# Substitutions in a minibinder against a bacterial oxidoreductase

The target is a bacterial NADP-dependent oxidoreductase domain-containing protein.

Target sequence: MPYRQLGKAGVQVSVIGLGTNRFGTDAVPQQDVHTIMDAAGDLGINFIDTADIYVKVRSEETPGKALKGRWDRFVLASKFSMHMSDGPNDWGTSRYHMMHAVEASLRRLQNDHIDLYYVHRWDDRTPVEELLRGLDDLIRMGKVIFSES

Starting binder sequence: QSLFDLFDEETVEALKKVAKRLKPFFLSIRVINENPGIATINFNNKKGYIEVYTDDDDPYVYRLPLDLDQ

All structures and binding effects described here are computed predictions, not measurements.

## Trial 1: V to F at position 18, R to S at position 21

This pair ranks lower than the starting design, which remains the incumbent. In the binder's first helix, V18 rests against target I16 and I45, and R21 against target A39 and L43. F18 reaches more hydrophobic residues but leaves target I16, while short S21 nearly loses both partners. Either the bulky ring or the shortened side chain could be responsible.

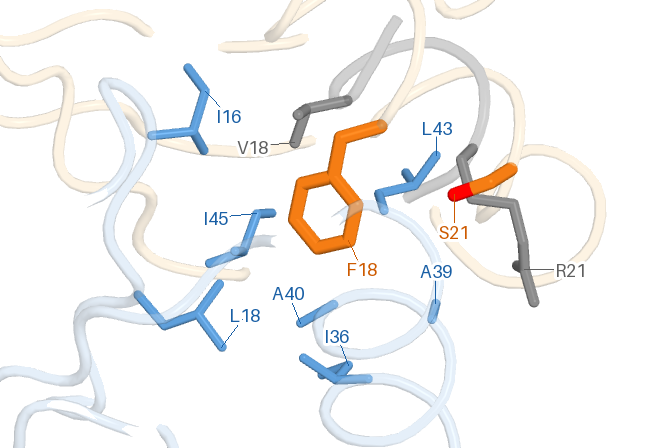
V to F at position 18 and R to S at position 21, with old side chains gray, new ones orange, and target residues including I16, A39, L43 and I45 blue. These views use one predicted model apiece and draw its polar contacts as dashes; a bond that most other predictions lack is treated as absent in the text.

## Trial 2: I to L at position 29

The substitution ranks higher and is carried forward. On the binder's first strand, I29 only grazes target I16, G17 and L18, whereas L29 settles against I16. Binder R30 also gains a hydrogen bond to target N21. Leucine branches farther from the backbone than isoleucine, which may fit this hydrophobic patch better.

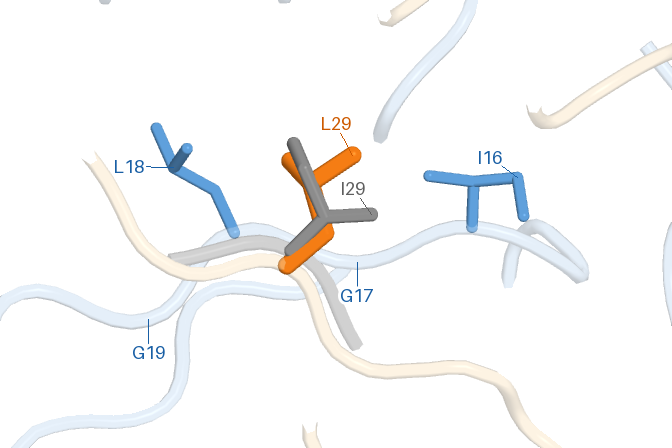
I to L at position 29, beside target I16, G17, L18 and G19.

## Trial 3: E to H at position 10, L to Q at position 15

Together these first-helix substitutions are expected to hurt. Binder E10 lies against target P2 and forms a salt bridge with target R4; H10 loses the bridge and most of the packing. Binder Q15 still meets target I16, as L15 does, but brings a polar amide to a hydrophobic partner. Both changes are plausible costs.

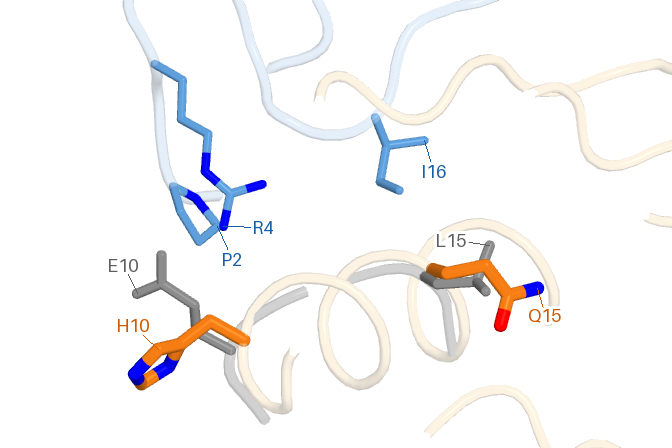
E to H at position 10 and L to Q at position 15, with target P2, R4 and I16.

## Trial 4: D to E at position 8, T to V at position 11

The design ranks about level, so the incumbent stays. Either acid at binder loop position 8 forms a salt bridge with target R4. In the helix, binder T11 hydrogen-bonds to that arginine and touches target V15, while valine, lacking a hydroxyl, only brushes them. That loss appears tolerable, at least alongside the longer acid.

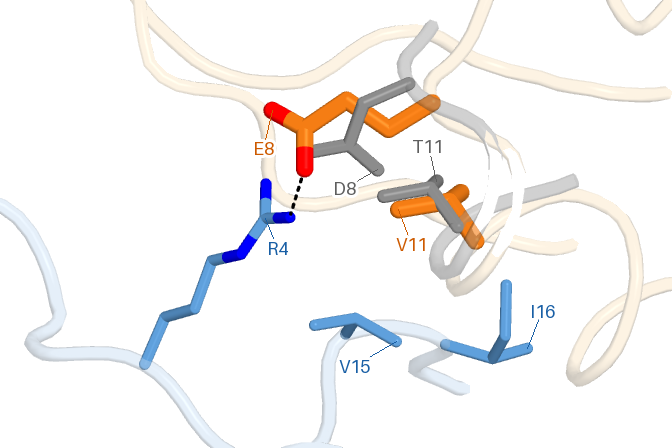
D to E at position 8 and T to V at position 11, with target R4, V15 and I16.

## Trial 5: N to D at position 42

The ranking hardly moves, and the substitution is not kept. On the binder's second strand, N42 lies against target R22, and D42 turns that contact into a salt bridge. The new attraction may be offset by the cost of stripping water from the charges.

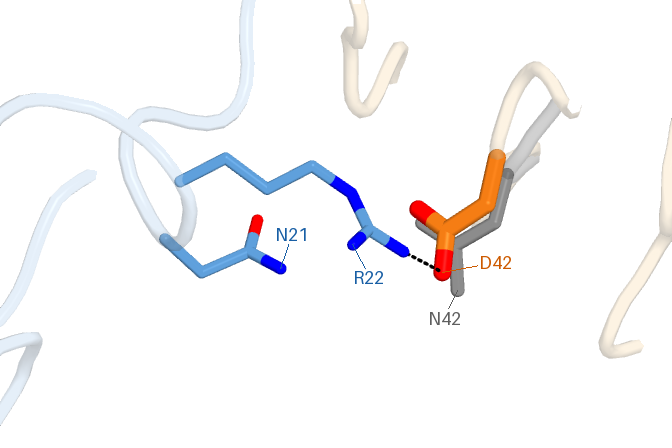
N to D at position 42, near target N21 and R22.

## Trial 6: L to R at position 27

Arginine is expected neither to help nor to hurt, so leucine stays. In this incumbent, first-strand L27 has only glancing contact with target L18 and R22. Binder R27 lies along target R22, while binder F26 stops doing so, perhaps making an even trade.

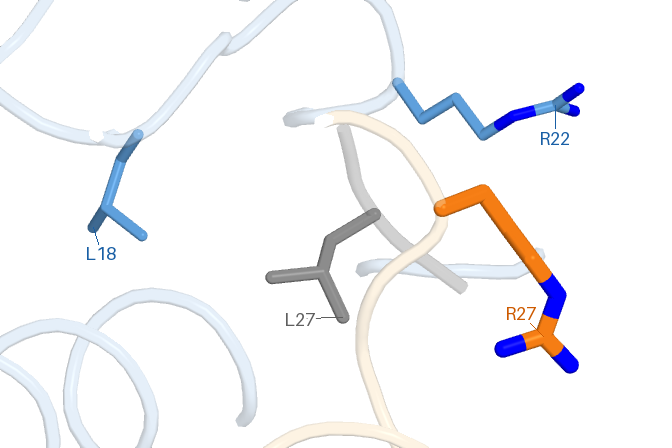
L to R at position 27, with target L18 and R22.

## Trial 7: L to Y at position 29, E to A at position 34

This pair ranks higher and becomes the incumbent. Binder Y29 keeps leucine's contact with target I16 and extends to target L18, which binder L27 now also meets. In a binder loop, E34 scarcely reaches target R4, and A34 is similarly peripheral. Wider hydrophobic coverage might help, but the trial cannot assign credit to either substitution.

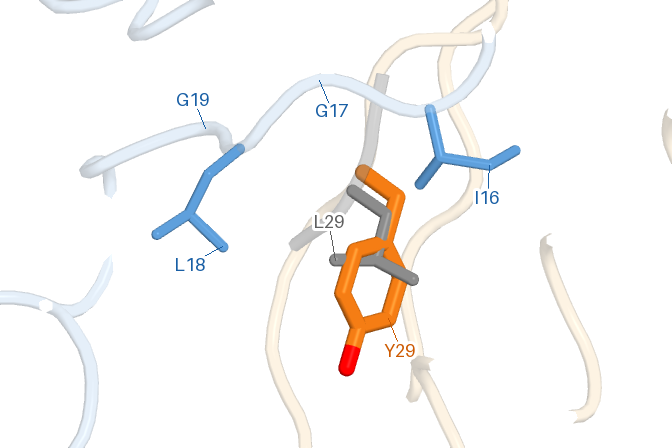
L to Y at position 29, beside target I16, G17, L18 and G19.

## Trial 8: Y to L at position 29, N to P at position 45

These substitutions are expected to help, and the incumbent now carries L29, A34 and P45. Restoring leucine keeps target I16 but gives up target L18, while binder L22, F25 and F26 gain contacts with target A39, T35 and A27, respectively.

Binder loop position 45 has no lasting target contact as either residue. Proline restricts the backbone and may steady the binder's fold, although its effect is not isolated.

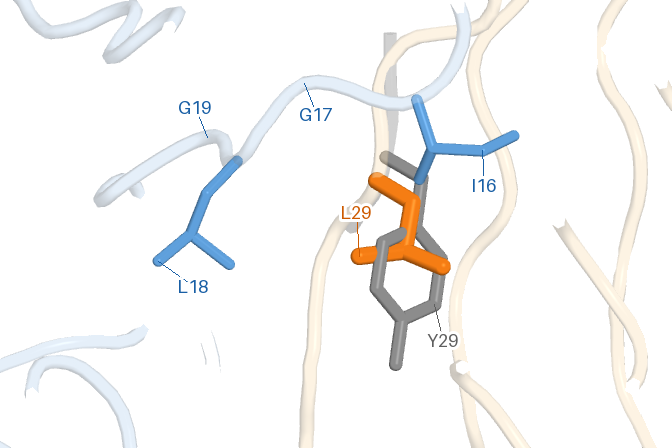
Y to L at position 29, beside target I16, G17, L18 and G19.

## Trial 9: F to H at position 26, N to D at position 42

The result ranks alongside the incumbent and is set aside. In the binder loop before the first strand, F26 touches target A27; H26 instead lies against target R22 and hydrogen-bonds to it. Binder D42 again forms a salt bridge with that arginine. Packing lost at target I16 and L43 may cancel these polar gains.

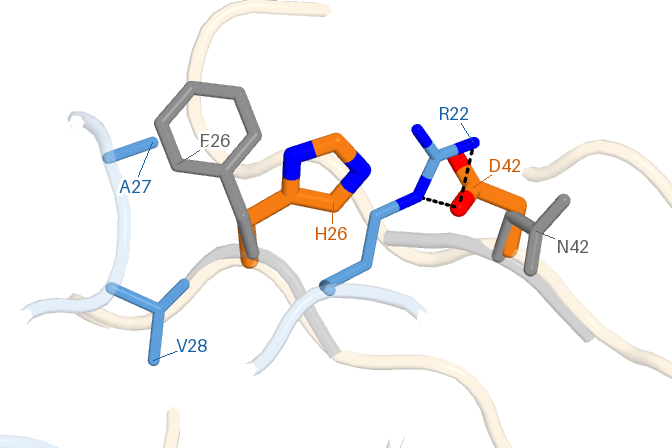
F to H at position 26 and N to D at position 42, with target R22, A27 and V28.

## Trial 10: A to F at position 39, N to D at position 42

This second-strand pair ranks lower. Binder position 39 makes no stable target contact before or after, and binder D42 turns a faint contact with target R22 into a salt bridge. Since D42 appears in two neutral trials, suspicion falls on the phenylalanine, whose bulk might disturb the binder itself. The direct contacts do not explain the drop.

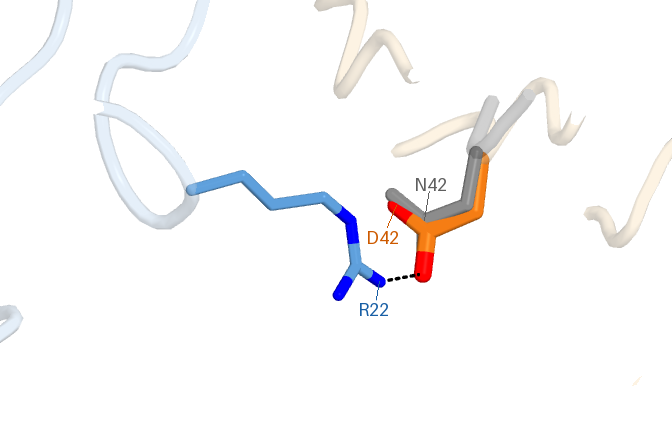
N to D at position 42, with target R22.

## Trial 11: D to M at position 8, S to Q at position 28

The combination is expected to hurt. Uncharged M8 cannot keep the binder loop's salt bridge with target R4. On the first strand, Q28 preserves serine's hydrogen bonds to target G19 and N21 and adds packing against N21. The lost bridge is a plausible cause, though binder R30 also ends up near the like charge of target K79.

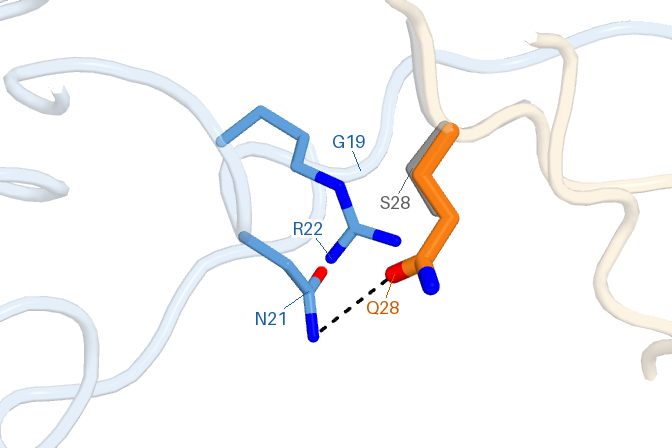
S to Q at position 28, with target G19, N21 and R22.

## Trial 12: T to V at position 11, F to P at position 26

This variant ranks below the incumbent. Binder V11 again gives up threonine's hydrogen bond to target R4, and P26 trades the ring's contact with target A27 for target R22 and V28. Because valine is tolerated in trial 4, proline may be constraining the binder loop unfavorably, but neither substitution is tested alone.

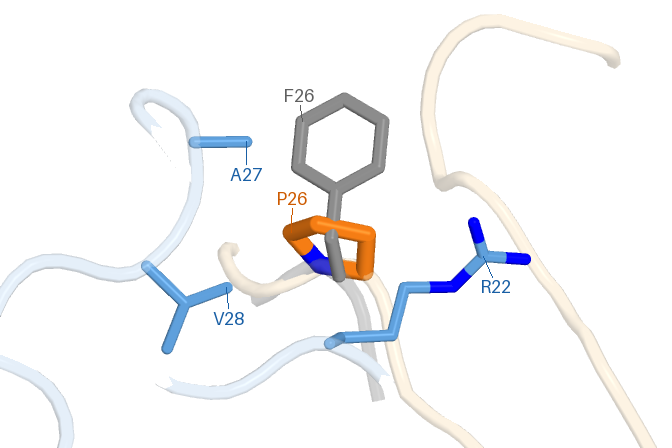
F to P at position 26, with target R22, A27 and V28.

## Trial 13: L to Q at position 27

Glutamine ranks lower. In the current incumbent, binder L27 sits against target I36, whereas Q27 finds no lasting partner. Binder L22 also loses target A39 and L43, suggesting a loosened hydrophobic cluster. Polarity alone is an incomplete explanation, since arginine is tolerated here in an earlier incumbent.

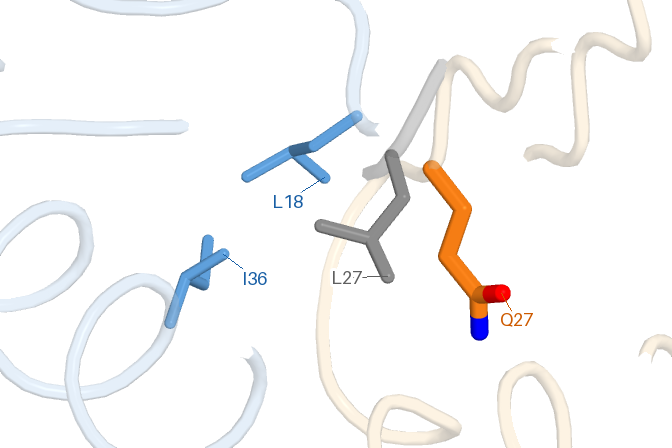
L to Q at position 27, with target L18 and I36.

## Trial 14: F to Y at position 26, R to N at position 30

The two substitutions are expected to hurt. On the binder's first strand, R30 forms a salt bridge with target D49 and a hydrogen bond with target N21. Shorter, neutral N30 loses both, although its backbone still pairs with target G17. Binder Y26 keeps target A27 and adds target R22, so losing the arginine seems the likelier cost.

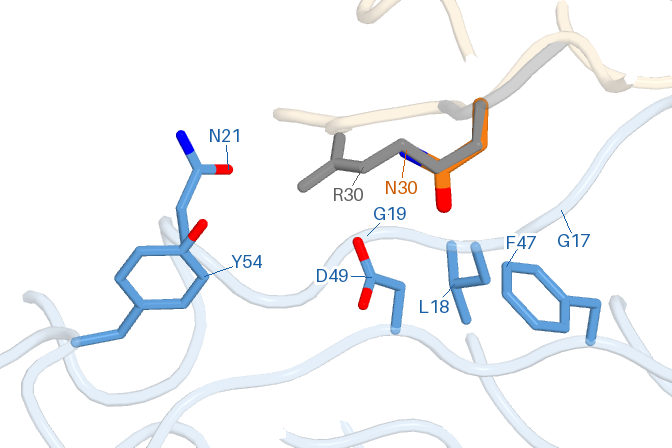
R to N at position 30, with target residues including G17, N21 and D49.

## Trial 15: L to F at position 29, F to V at position 43

The design ranks lower. Binder F29 touches target L18 as well as leucine's partner, I16. On the second strand, V43 retains the backbone hydrogen bond that F43 makes to target R22. These contacts do not account for the decline; ring fit at position 29 or altered packing within the binder might.

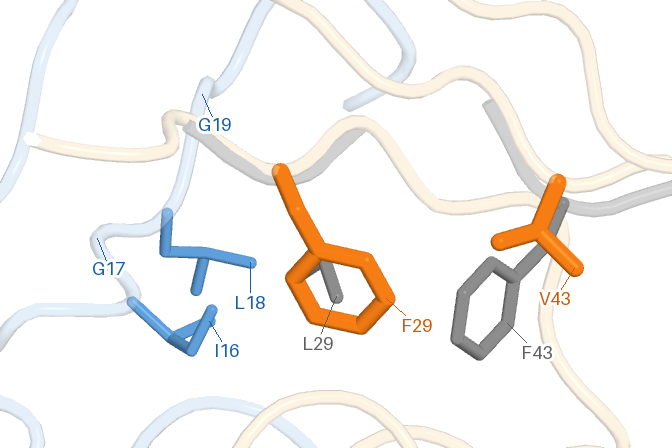
L to F at position 29 and F to V at position 43, with target I16, G17, L18 and G19.

## Trial 16: L to V at position 27

Valine leaves the ranking essentially unchanged and is not adopted. Where binder L27 rests on target I36, V27 only skims target L18, R22 and I36. Close contact with I36 therefore seems dispensable at this position, at least when the replacement is hydrophobic and suits a strand.

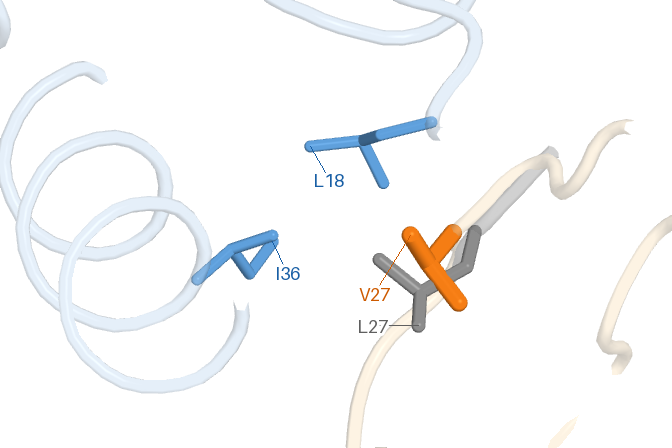
L to V at position 27, with target L18 and I36.

## Trial 17: K to M at position 17, L to T at position 29

This pair ranks far lower. In the binder's helix, M17 makes fuller contact with target L43 than K17 does. Binder T29 still touches target I16, but is smaller and more polar than leucine and, like isoleucine, branches next to the backbone. A hydroxyl in this hydrophobic patch could be costly, though methionine's share is unknown.

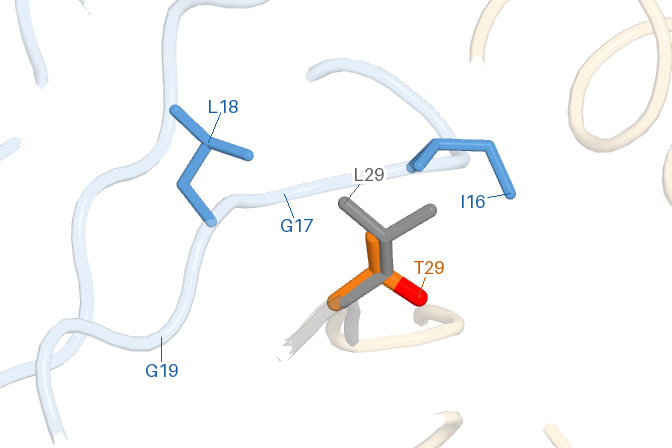
L to T at position 29, beside target I16, G17, L18 and G19.

## Trial 18: L to T at position 15, L to F at position 29

Together the substitutions are expected to hurt. Both binder leucines contact target I16, one from the helix and one from the strand. Short T15 nearly loses it, while F29 keeps it and adds target L18. Reduced cover over I16 may matter. Both F29 designs rank lower, but each carries a second substitution.

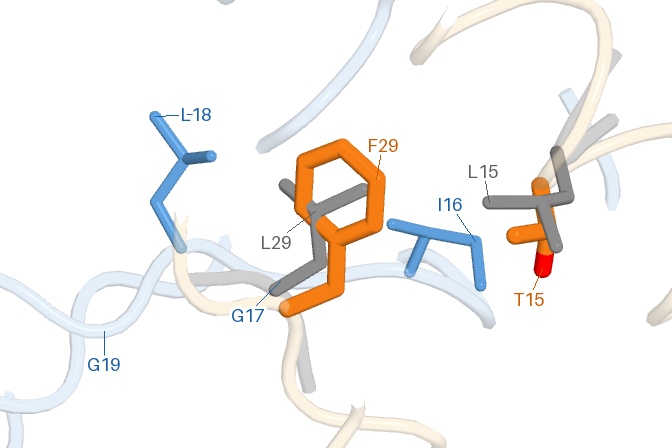
L to T at position 15 and L to F at position 29, with target I16, G17, L18 and G19.

## The final design

The best design comes from trial 8 and ranks far higher than the start, with a confidently predicted interface. It carries I to L at position 29, E to A at position 34 and N to P at position 45.

Final binder sequence: QSLFDLFDEETVEALKKVAKRLKPFFLSLRVINANPGIATINFNPKKGYIEVYTDDDDPYVYRLPLDLDQ

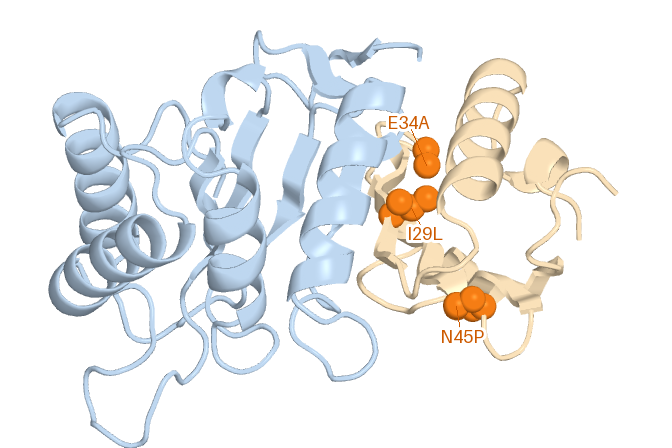
The whole final complex, with the target pale blue, the binder pale orange and side chains that differ from the start as orange spheres.

## What this target wants from a binder

The predictions favor a binder strand that pairs with the target's backbone, joining binder S28, R30 and I32 to target G19, G17 and V15. A long, positive side chain at position 30 also reaches target D49 and N21. Around target R4, the favored arrangement has acids at binder positions 8 and 10.

Hydrophobic side chains supply much of the rest. Binder L15, V18 and L29 cover target I16, binder I32 meets target V13, V15 and F47, and binder L22, F25 and L27 lie against the target helix containing I36. Leucine over isoleucine at position 29 is the only gain shown in isolation. Binder A34 and P45 arrive in successful pairs, without direct contacts that explain a benefit.

The predictions disfavor glutamine at position 27 and, on the evidence of paired substitutions, polar residues at position 15, threonine at 29, and loss of charge at 8, 10 or 30. Extra contacts are no guarantee: neither phenylalanine at position 18 or 29 nor a salt bridge to target R22 yields a higher-ranking design.